The target is a Mub B2-like domain-containing protein from the Terrabacteria group, and the sequence shown may be only one domain of it.

Target sequence: MVKGSSDDLSFKVIYTKNAPTVTTETKTVNENIDYVFANGDKAADSHTAAVKFTRQVSTDAVTGEKTYGDWSADQSFDAVKSPNIKGYTLIKLKLISKWSRDLLMTYHSR

Look at the surface a binder has to meet. One target strand runs from Thr26 to Val36 and another from Leu93 to Ser97. Beside them lie Phe53, the stretch Gln75 to Phe77, loops around Phe37, Trp71 and Val80, and a short helix from Lys98 to Arg101. Much of this is greasy or aromatic, but Asp34, Lys94, Lys98 and Arg101 put charge among the grease.

The starting binder is a 64-residue miniprotein. Its first strand, Lys2 to Leu12, lies along both of those target strands, trading backbone hydrogen bonds with each. Its first helix, a long loop and its third strand supply the remaining contacts.

Starting binder sequence: LKSLSLDFEGILYDPDLEPDYDELAREIAKEIKKALGINVSVTFTPKSKKKGGPVPPRINILPN

Computed backbone of the complex, before any changes:
């Protein structure tokens, strides 16, 4: 039995593309505040906090190409309780270090 | 980089000093963009005339 002419045995193969894989990417901003007097002496215990930005990452099931959602918005650190020290009512923040690696918290042992 | 640490000195100051939170906000936004690749604006909103500590920074994602 001849399998019909090769030019028109029409078979339709229908593929359904797998859904993309969705994962979440997170980036973190850590805050550390050491409270000091103007001369550098310690005035109060340190404050620490973190905020996280997240976005979705969608990976195409066929090509592996990634598409990125928007970063989450409207992050704020929690309110910081002021040290209660007579004659001082505002805290001026001075940024002293802004670099860390993924595995490093920049706290120094004291 | 997956994270950034911002280390601050919170300096208690005499009420006669004026804080420059606008400059600090710009510094923080710059470092977040540099380290994490995220465009943000940072706002310290001195809302009520209350004394008692720094206003928490608000970090807003910029669309572009």
């Amino acid at each position: 039995m001849v399998k019909g002419s090769s030019d028109d045995l029409s078979f339709k193969v229908i593929y359904t593309k797998n859904a993309p894989t969705v994962t979440t990417e997170t980036k973190t901003v850590n805050e550390n505040i050491d409270y000091v007097f103007a001369n550098g002496d310690k005035a109060a215990d340190s404050h620490t906090a973190a905020v996280k930005f997240t976005r979705q990452v969608s990976t195409d099931a066929v090509t592996g190409e990634k598409t990125y959602g928007d970063w989450s918005a409207d992050q704020s650190f929690d309110a910081v309780k002021s040290p209660n020290i007579k004659g001082y009512t505002l805290i001026k923040l001075k940024l002293i270090s802004k670099w860390s690696r993924d595995l490093l918290m920049t706290y120094h042992s004291r | 980089l997956k994270s950034l640490s911002l280390d601050f000195e919170g300096i208690l100051y005499d009420p006669d000093l004026e804080p420059d939170y606008d400059e600090l906000a710009r510094e923080i936004a710059k470092e977040i963009k540099k380290a994490l690749g995220i465009n943000v604006s940072v706002t310290f909103t001195p809302k009520s005339k209350k004394k008692g500590g720094p206003v928490p920074p608000r970090i807003n994602i910029l669309p572009n």

Keep one caution in mind: the structures are modelled, and every verdict on binding is computed from them, not measured in a laboratory. The starting binder is our first baseline, and each candidate is compared with the best design so far.

Thinking about Pro63→Ala, near the end of the binder's third strand. Worth it? Very probably, yes: a large gain in binding is predicted. Pro63 has no steady contact with the target. Ala63 packs on Phe53 and Ala73 and forms a backbone hydrogen bond with Ala73, perhaps because alanine leaves the backbone freer to bond than proline does. Nearby, the binder's Pro56 picks up Ile33 and Val80 while losing Ala79, and Arg58 gains a hydrogen bond to Ser76. Ala63 is carried forward in the new baseline.

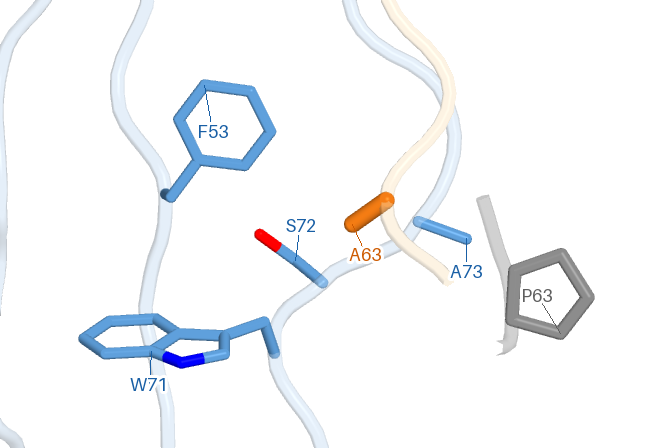
Pro63→Ala, with the old binder laid onto the new pose; the old side chain is gray, the new one orange, and target residues Phe53, Trp71, Ser72 and Ala73 are blue. Throughout, dashed lines are the polar contacts of just the one model drawn; the text follows the consensus of the predictions, so the two can differ.

Now take three substitutions together: Leu6→Glu in the first strand, with Ile59→Asn and Leu62→Lys in the third. Do they weaken the interaction between binder and target? Yes, and the predicted loss is large. In the baseline, Leu6 packs on Val29 and Leu95, Ile59 on Phe77, and Leu62 on Ala73. The model finds no reliable placement for the variant, so there are no new contacts to read. Putting polar or charged groups where greasy ones sat is a likely cause, though we can't say which substitution matters most. The baseline stays.

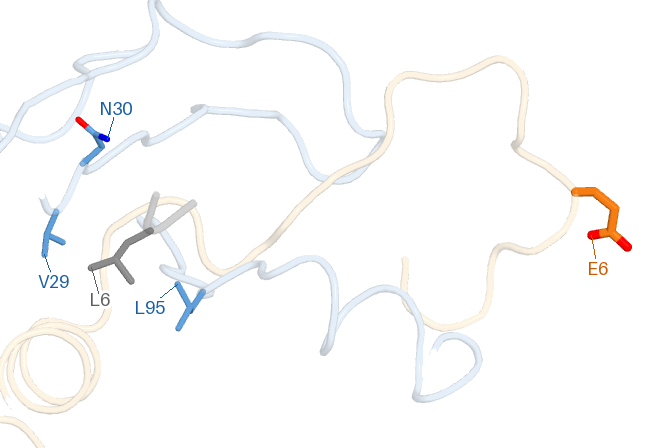
Leu6→Glu, with the variant laid onto the earlier design's pose, near target residues Val29, Asn30 and Leu95.

Say we engineer Val40→Leu into the binder's second strand. Gain, loss, or no real change in binding? A loss, by prediction. Val40 only grazes the target's Phe53, whereas Leu40 packs on it properly. But Ala63 loses its own packing on Phe53, so the bulkier leucine may simply be taking over a surface already in use. The baseline is unchanged.

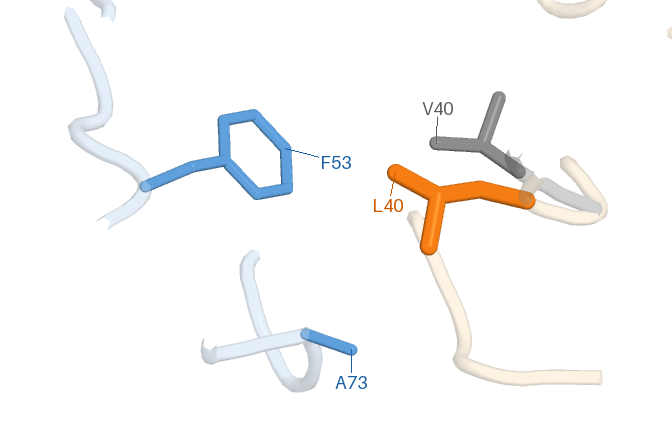
Val40→Leu, near target residues Phe53 and Ala73.

What happens to binding if we go with Asp7→Tyr, in the first strand? Nothing much; the computed result is roughly level. Asp7 offers a backbone hydrogen bond with Ile96. Tyr7 keeps that, adds another with Ser97, and packs on Asn32, Ser97 and Trp99. It looks like an improvement, yet none is predicted, and the contacts don't tell us why. Asp7 stays.

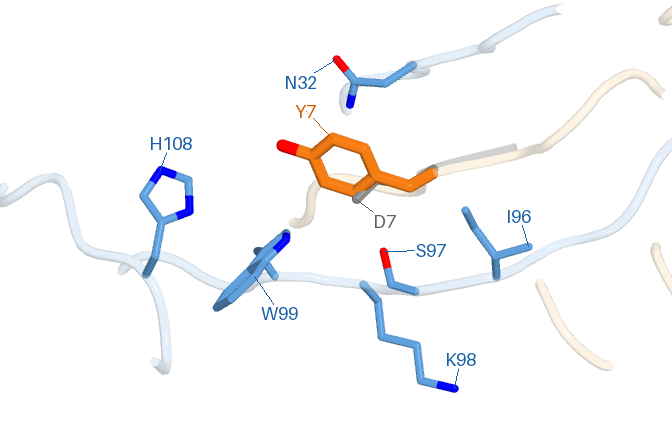
Asp7→Tyr, near target residues Asn32, Ile96, Ser97, Lys98, Trp99 and His108.

Next, a candidate with Glu9→Lys in the first strand, Leu36→Val at the end of the first helix, and Leu62→Phe in the third strand. Is the combined effect on affinity positive, negative, or null? Negative, according to the model. Lys9 gains a salt bridge with the target's Asp34, as opposite charges should, but gives up Glu9's packing on the target's Val36. The binder's new Val36 loses a backbone hydrogen bond to Lys27, and Phe62 packs on Asp74 instead of Ala73. Contacts made by the binder's Lys2, Ile32 and Ile38 drop out too. The three substitutions can't be separated, and none is kept.

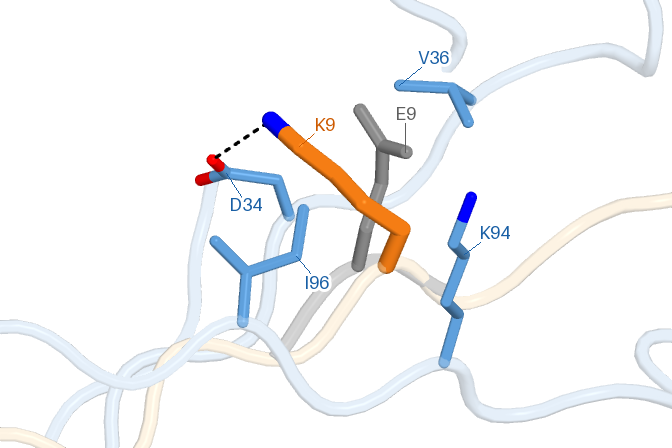
Glu9→Lys, near target residues Asp34, Val36, Lys94 and Ile96.

Thinking about Gly10→Leu, in the middle of the strand pairing. Worth it? Not for binding; no real change is expected. Gly10 touches the target only through backbone hydrogen bonds with Asp34 and Val36. Leu10 keeps both and packs on Ile33, Tyr35, Leu90 and Leu93. All that new greasy contact brings no predicted benefit, and the contact list doesn't explain it. Glycine remains.

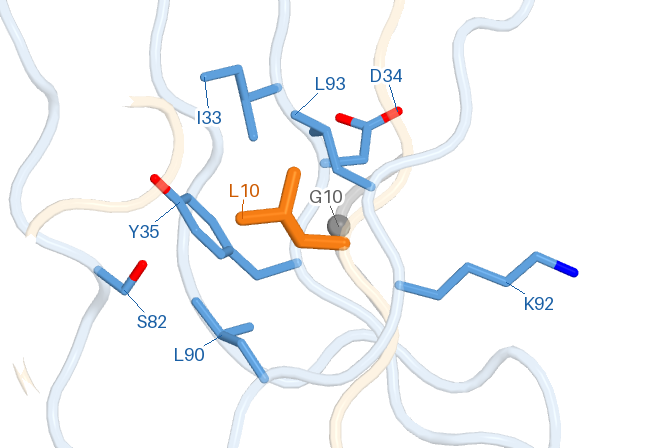
Gly10→Leu, near target residues Ile33, Asp34, Tyr35, Ser82, Leu90, Lys92 and Leu93.

Does Lys34→Thr, on the first helix, weaken the interaction? No, binding is predicted to be essentially unaffected. Lys34 does no more than brush the target's Trp99, and the shorter Thr34 has no steady contact at all. With so little at stake, a flat result is unsurprising. The baseline holds.

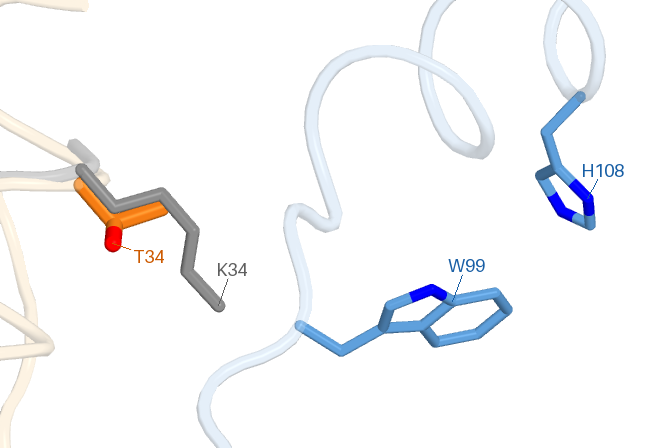
Lys34→Thr, near target residues Trp99 and His108.

Say we put Pro54→His into the binder's long loop. Gain, loss, or no real change? No real change, the computation says. Pro54 packs on Ala79; His54 keeps that and reaches Val80 and Lys81, while neighboring Gly53 gains a backbone hydrogen bond with Ser82. Perhaps these extra contacts at the loop are worth little. Pro54 is retained.

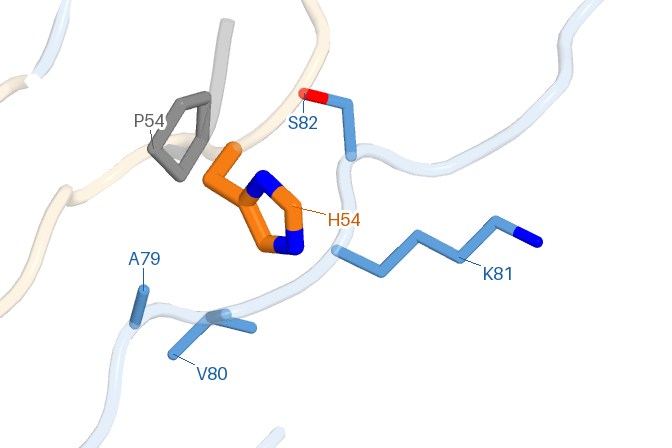
Pro54→His, near target residues Ala79, Val80, Lys81 and Ser82.

What happens to binding if we go with Leu12→Glu, at the end of the first strand? It gets much weaker, by prediction. Leu12 packs among Ala43, Ile85, Tyr88 and Ile91 and shares a backbone hydrogen bond with Val36. With Glu12, the model can't place the binder with confidence. A negative charge probably fares badly in such greasy surroundings. Leucine stays.

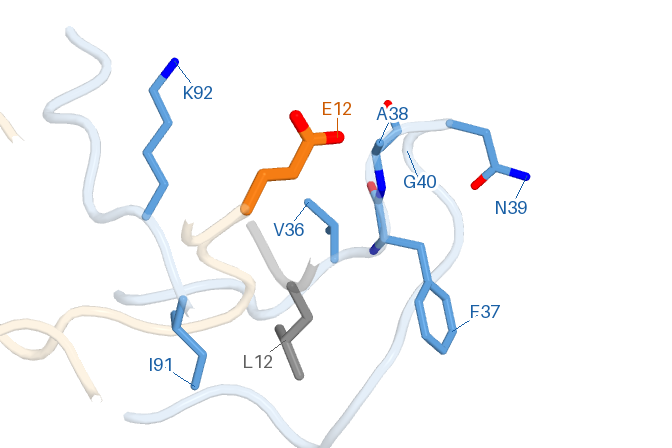
Leu12→Glu, with the variant laid onto the earlier design's pose, near target residues Val36, Phe37, Ala38, Asn39, Gly40, Ile91 and Lys92.

Now Leu12→Glu returns in company, with Asp7→Ile and Tyr13→Phe on either side. Is the effect on affinity positive, negative, or null? Negative, and the modelled loss is again large. Tyr13 normally packs on Ala38 and forms a backbone hydrogen bond with Leu90, but the variant has no dependable pose in which to follow it. Since Glu12 alone is predicted to be this damaging, the candidate teaches us little about Ile7 or Phe13. Nothing is carried forward.

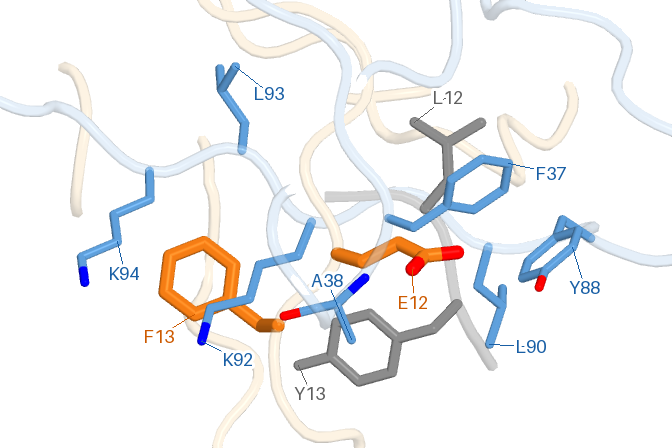
Leu12→Glu and Tyr13→Phe, with the variant laid onto the earlier design's pose, near target residues Phe37, Ala38, Tyr88, Leu90, Lys92, Leu93 and Lys94.

Back to position 10, this time with Gly10→Ala. Worth it? Probably, yes; a gain in binding is predicted. Ala10 keeps the backbone hydrogen bonds with Asp34 and Val36 and adds packing on Tyr35, while Val55 in the binder's loop comes to pack on Ser82. Compare Leu10, which made more contacts for no predicted gain: a small side chain may suit this spot better than a large one. Ala10 joins Ala63 in the new baseline.

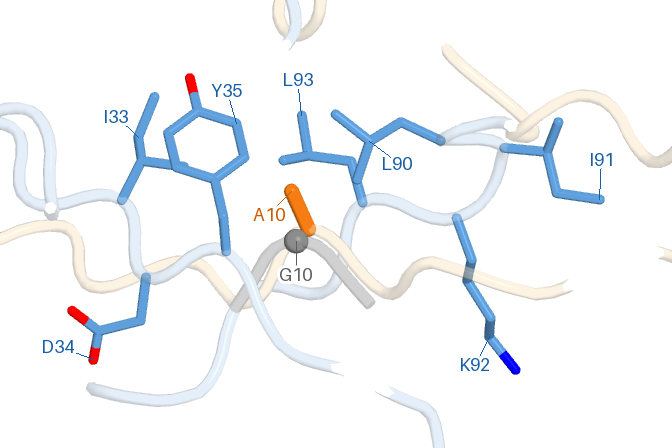
Gly10→Ala, near target residues Ile33, Asp34, Tyr35, Leu90, Ile91, Lys92 and Leu93.

Does Leu12→Phe, another greasy choice at the strand's end, weaken the interaction? Yes, it is predicted to. Phe12 keeps the backbone hydrogen bond with Val36 and much of leucine's packing, and it adds Pro83 and Thr89, but it loses Leu90. Gly53 also loses its backbone hydrogen bond to Ser82. The larger ring may be a poorer fit, though that is only an inference. Leu12 remains.

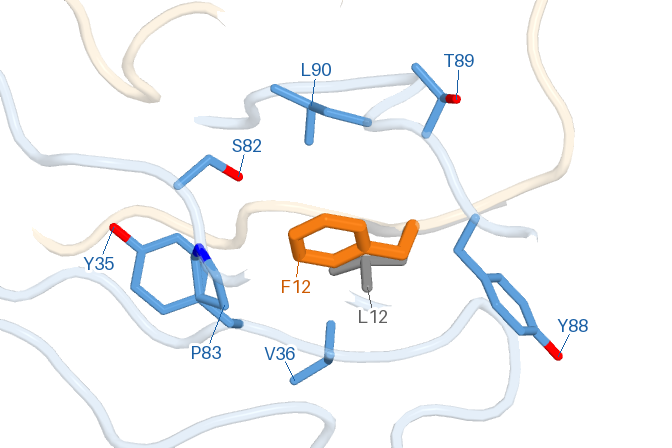
Leu12→Phe, near target residues Tyr35, Val36, Ser82, Pro83, Tyr88, Thr89 and Leu90.

Say we engineer Asp14→Asn into the loop after the first strand. Gain, loss, or no real change? A loss, and a large one in the model. That is puzzling: Asp14 merely grazes Gly87, while Asn14 grazes Gly87, Tyr88 and Thr89. The substitution removes a negative charge, but the contacts show no partner for that charge, so the cause stays open. Asp14 is kept.

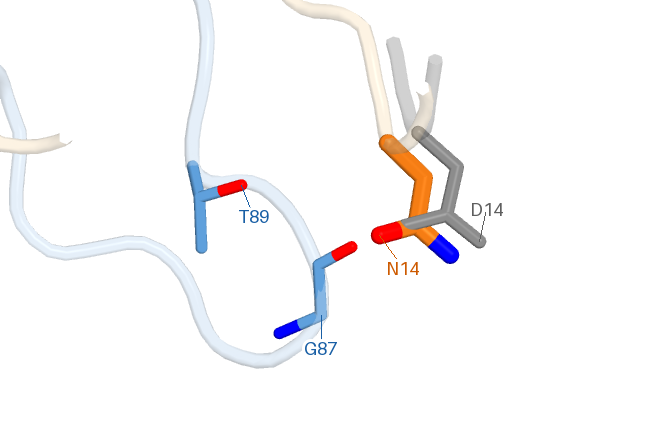
Asp14→Asn, near target residues Gly87 and Thr89.

What happens if we go with Leu12→Val at the strand's end, Leu17→Phe in the following loop, and Ile38→Leu after the first helix? Nothing really; predicted binding is about the same. Val12 keeps the backbone hydrogen bond with the target's Val36, but trades some of leucine's packing for Val36 and Phe37. Phe17 gains Ile91, where Leu17 had no steady contact. Leu38 packs on Lys27, Phe53 and Trp71, just as Ile38 does. Small gains and losses may be canceling, but the bundle hides which. The baseline stands.

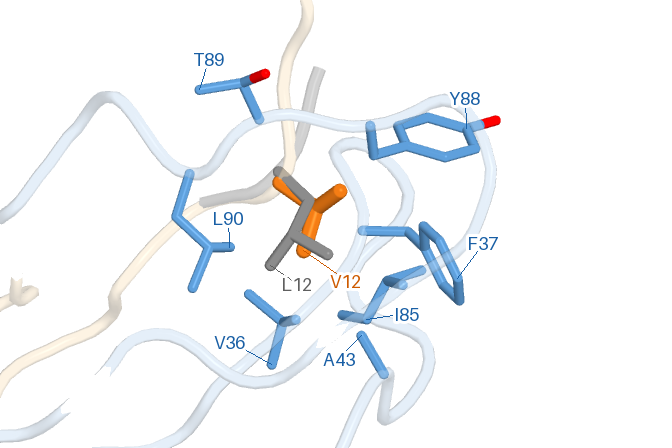
Leu12→Val, near target residues Val36, Phe37, Ala43, Ile85, Tyr88, Thr89 and Leu90.

Next come Glu9→Asp and Leu12→Pro in the first strand, with Pro54→Tyr in the long loop. Is their joint effect on affinity positive, negative, or null? Positive, the model predicts. Asp9 sits near the like charge of Asp34, but forms salt bridges with Lys98 and Arg101, which Glu9 did not. Pro12 gives up the backbone hydrogen bond with Val36 and packs on Phe37, Ile91 and Leu93. Tyr54 packs on Ala79, Val80 and Lys81, the same three residues His54 reached without a predicted gain. The new salt bridges are a plausible contributor, but no single substitution can take the credit. All three enter the new baseline.

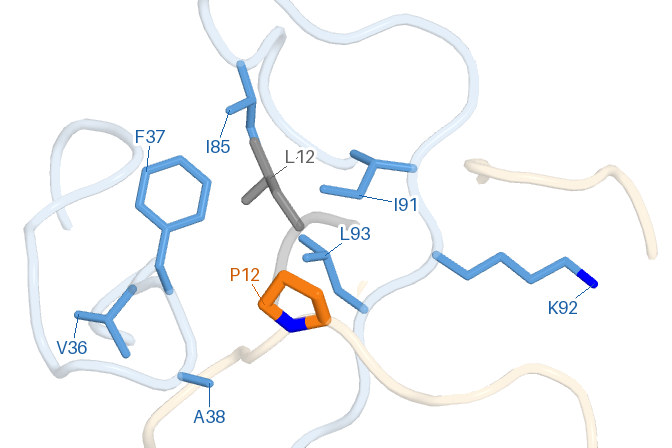
Leu12→Pro, near target residues Val36, Phe37, Ala38, Ile85, Ile91, Lys92 and Leu93.

Thinking about Pro56→Leu, in the loop before the third strand. Worth it? Probably not; binding is predicted to fall sharply. Pro56 packs on Ile33, Val80 and Leu95 and shares a backbone hydrogen bond with Val80. For Leu56, no trustworthy pose emerges. Leucine is greasy too, so lost greasiness can't be the reason; proline's more rigid shape may matter. Pro56 stays.

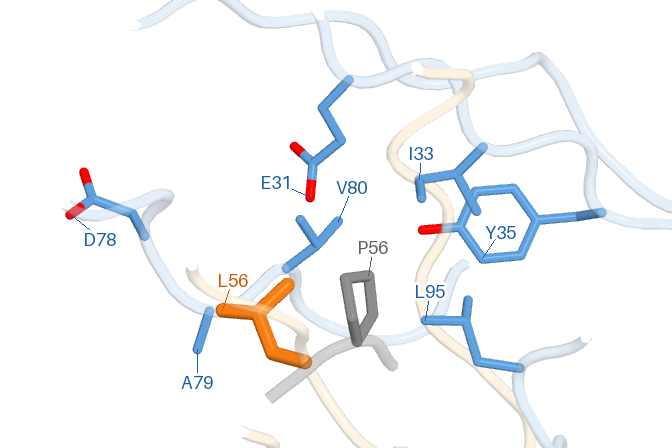
Pro56→Leu, with the variant laid onto the earlier design's pose, near target residues Glu31, Ile33, Tyr35, Asp78, Ala79, Val80 and Leu95.

And Phe8→Ser with Ile11→Tyr, both in the first strand, plus Lys51→Glu in the loop? Does this trio weaken the interaction? Yes, severely, by prediction. Phe8 packs on Ile33, Leu95, Ile96 and Trp99, and Ile11 on Phe37, Ala38, Lys94 and Ile96; Lys51 has no steady contact. The variant's placement is too uncertain to interpret. Replacing a large aromatic with small, polar serine is a likely part of the trouble, though the trio isn't separated. The baseline is unchanged.

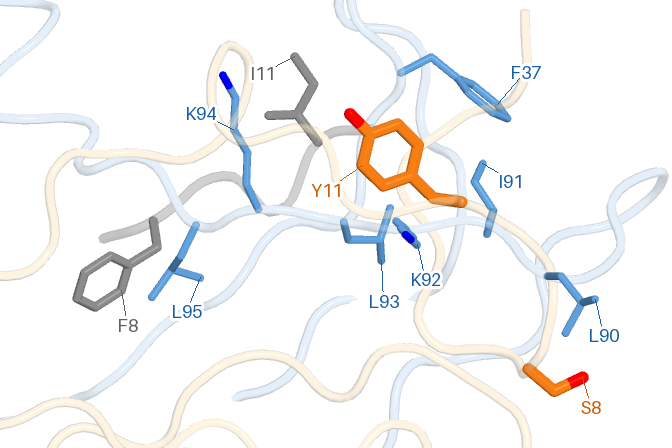
Phe8→Ser and Ile11→Tyr, with the variant laid onto the earlier design's pose, near target residues Phe37, Leu90, Ile91, Lys92, Leu93, Lys94 and Leu95.

So the best design overall is the baseline we now hold, with Asp9, Ala10, Pro12, Tyr54 and Ala63. Its binding is predicted to be far better than that of the starting binder.

Final binder sequence: LKSLSLDFDAIPYDPDLEPDYDELAREIAKEIKKALGINVSVTFTPKSKKKGGYVPPRINILAN

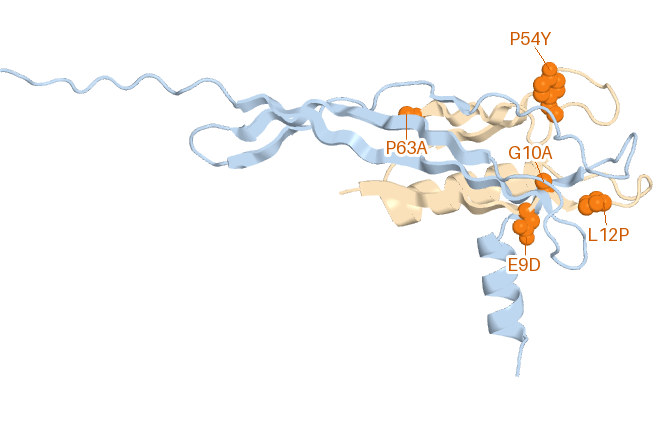
The whole final complex, with the target pale blue, the binder pale orange, and the side chains that differ from the start shown as orange spheres.

What, then, does this target seem to want from a binder? First, the predictions favor a strand lying between the target's two strands, joined to both by backbone hydrogen bonds. Along it, greasy side chains at Leu6, Phe8 and Ile11 cover Val29, Ile33, Leu95, Ile96, Trp99 and Phe37. Polar replacements at 6 and 8 appear only in bundles with large predicted losses, so suspect them without convicting them.

Position 10 favors something small: alanine is predicted to beat glycine, while leucine does not. Position 12 should avoid negative charge, the clearest warning here, and phenylalanine is also disfavored. Proline and valine are tolerated there, at least in the combinations tried. At position 9, aspartate is attractive for its salt bridges with Lys98 and Arg101, though its benefit was never isolated.

On the other side of the interface, alanine at 63 is strongly favored over proline, while proline at 56 is best left alone. Asp14 also deserves to be kept, even though its contacts don't say why.

Finally, more contact is not the same as better predicted binding. Tyr7, Leu10 and His54 all touch more of the target and gain nothing. Ask of any new side chain not only what it reaches, but whether its size and charge suit the place it lands.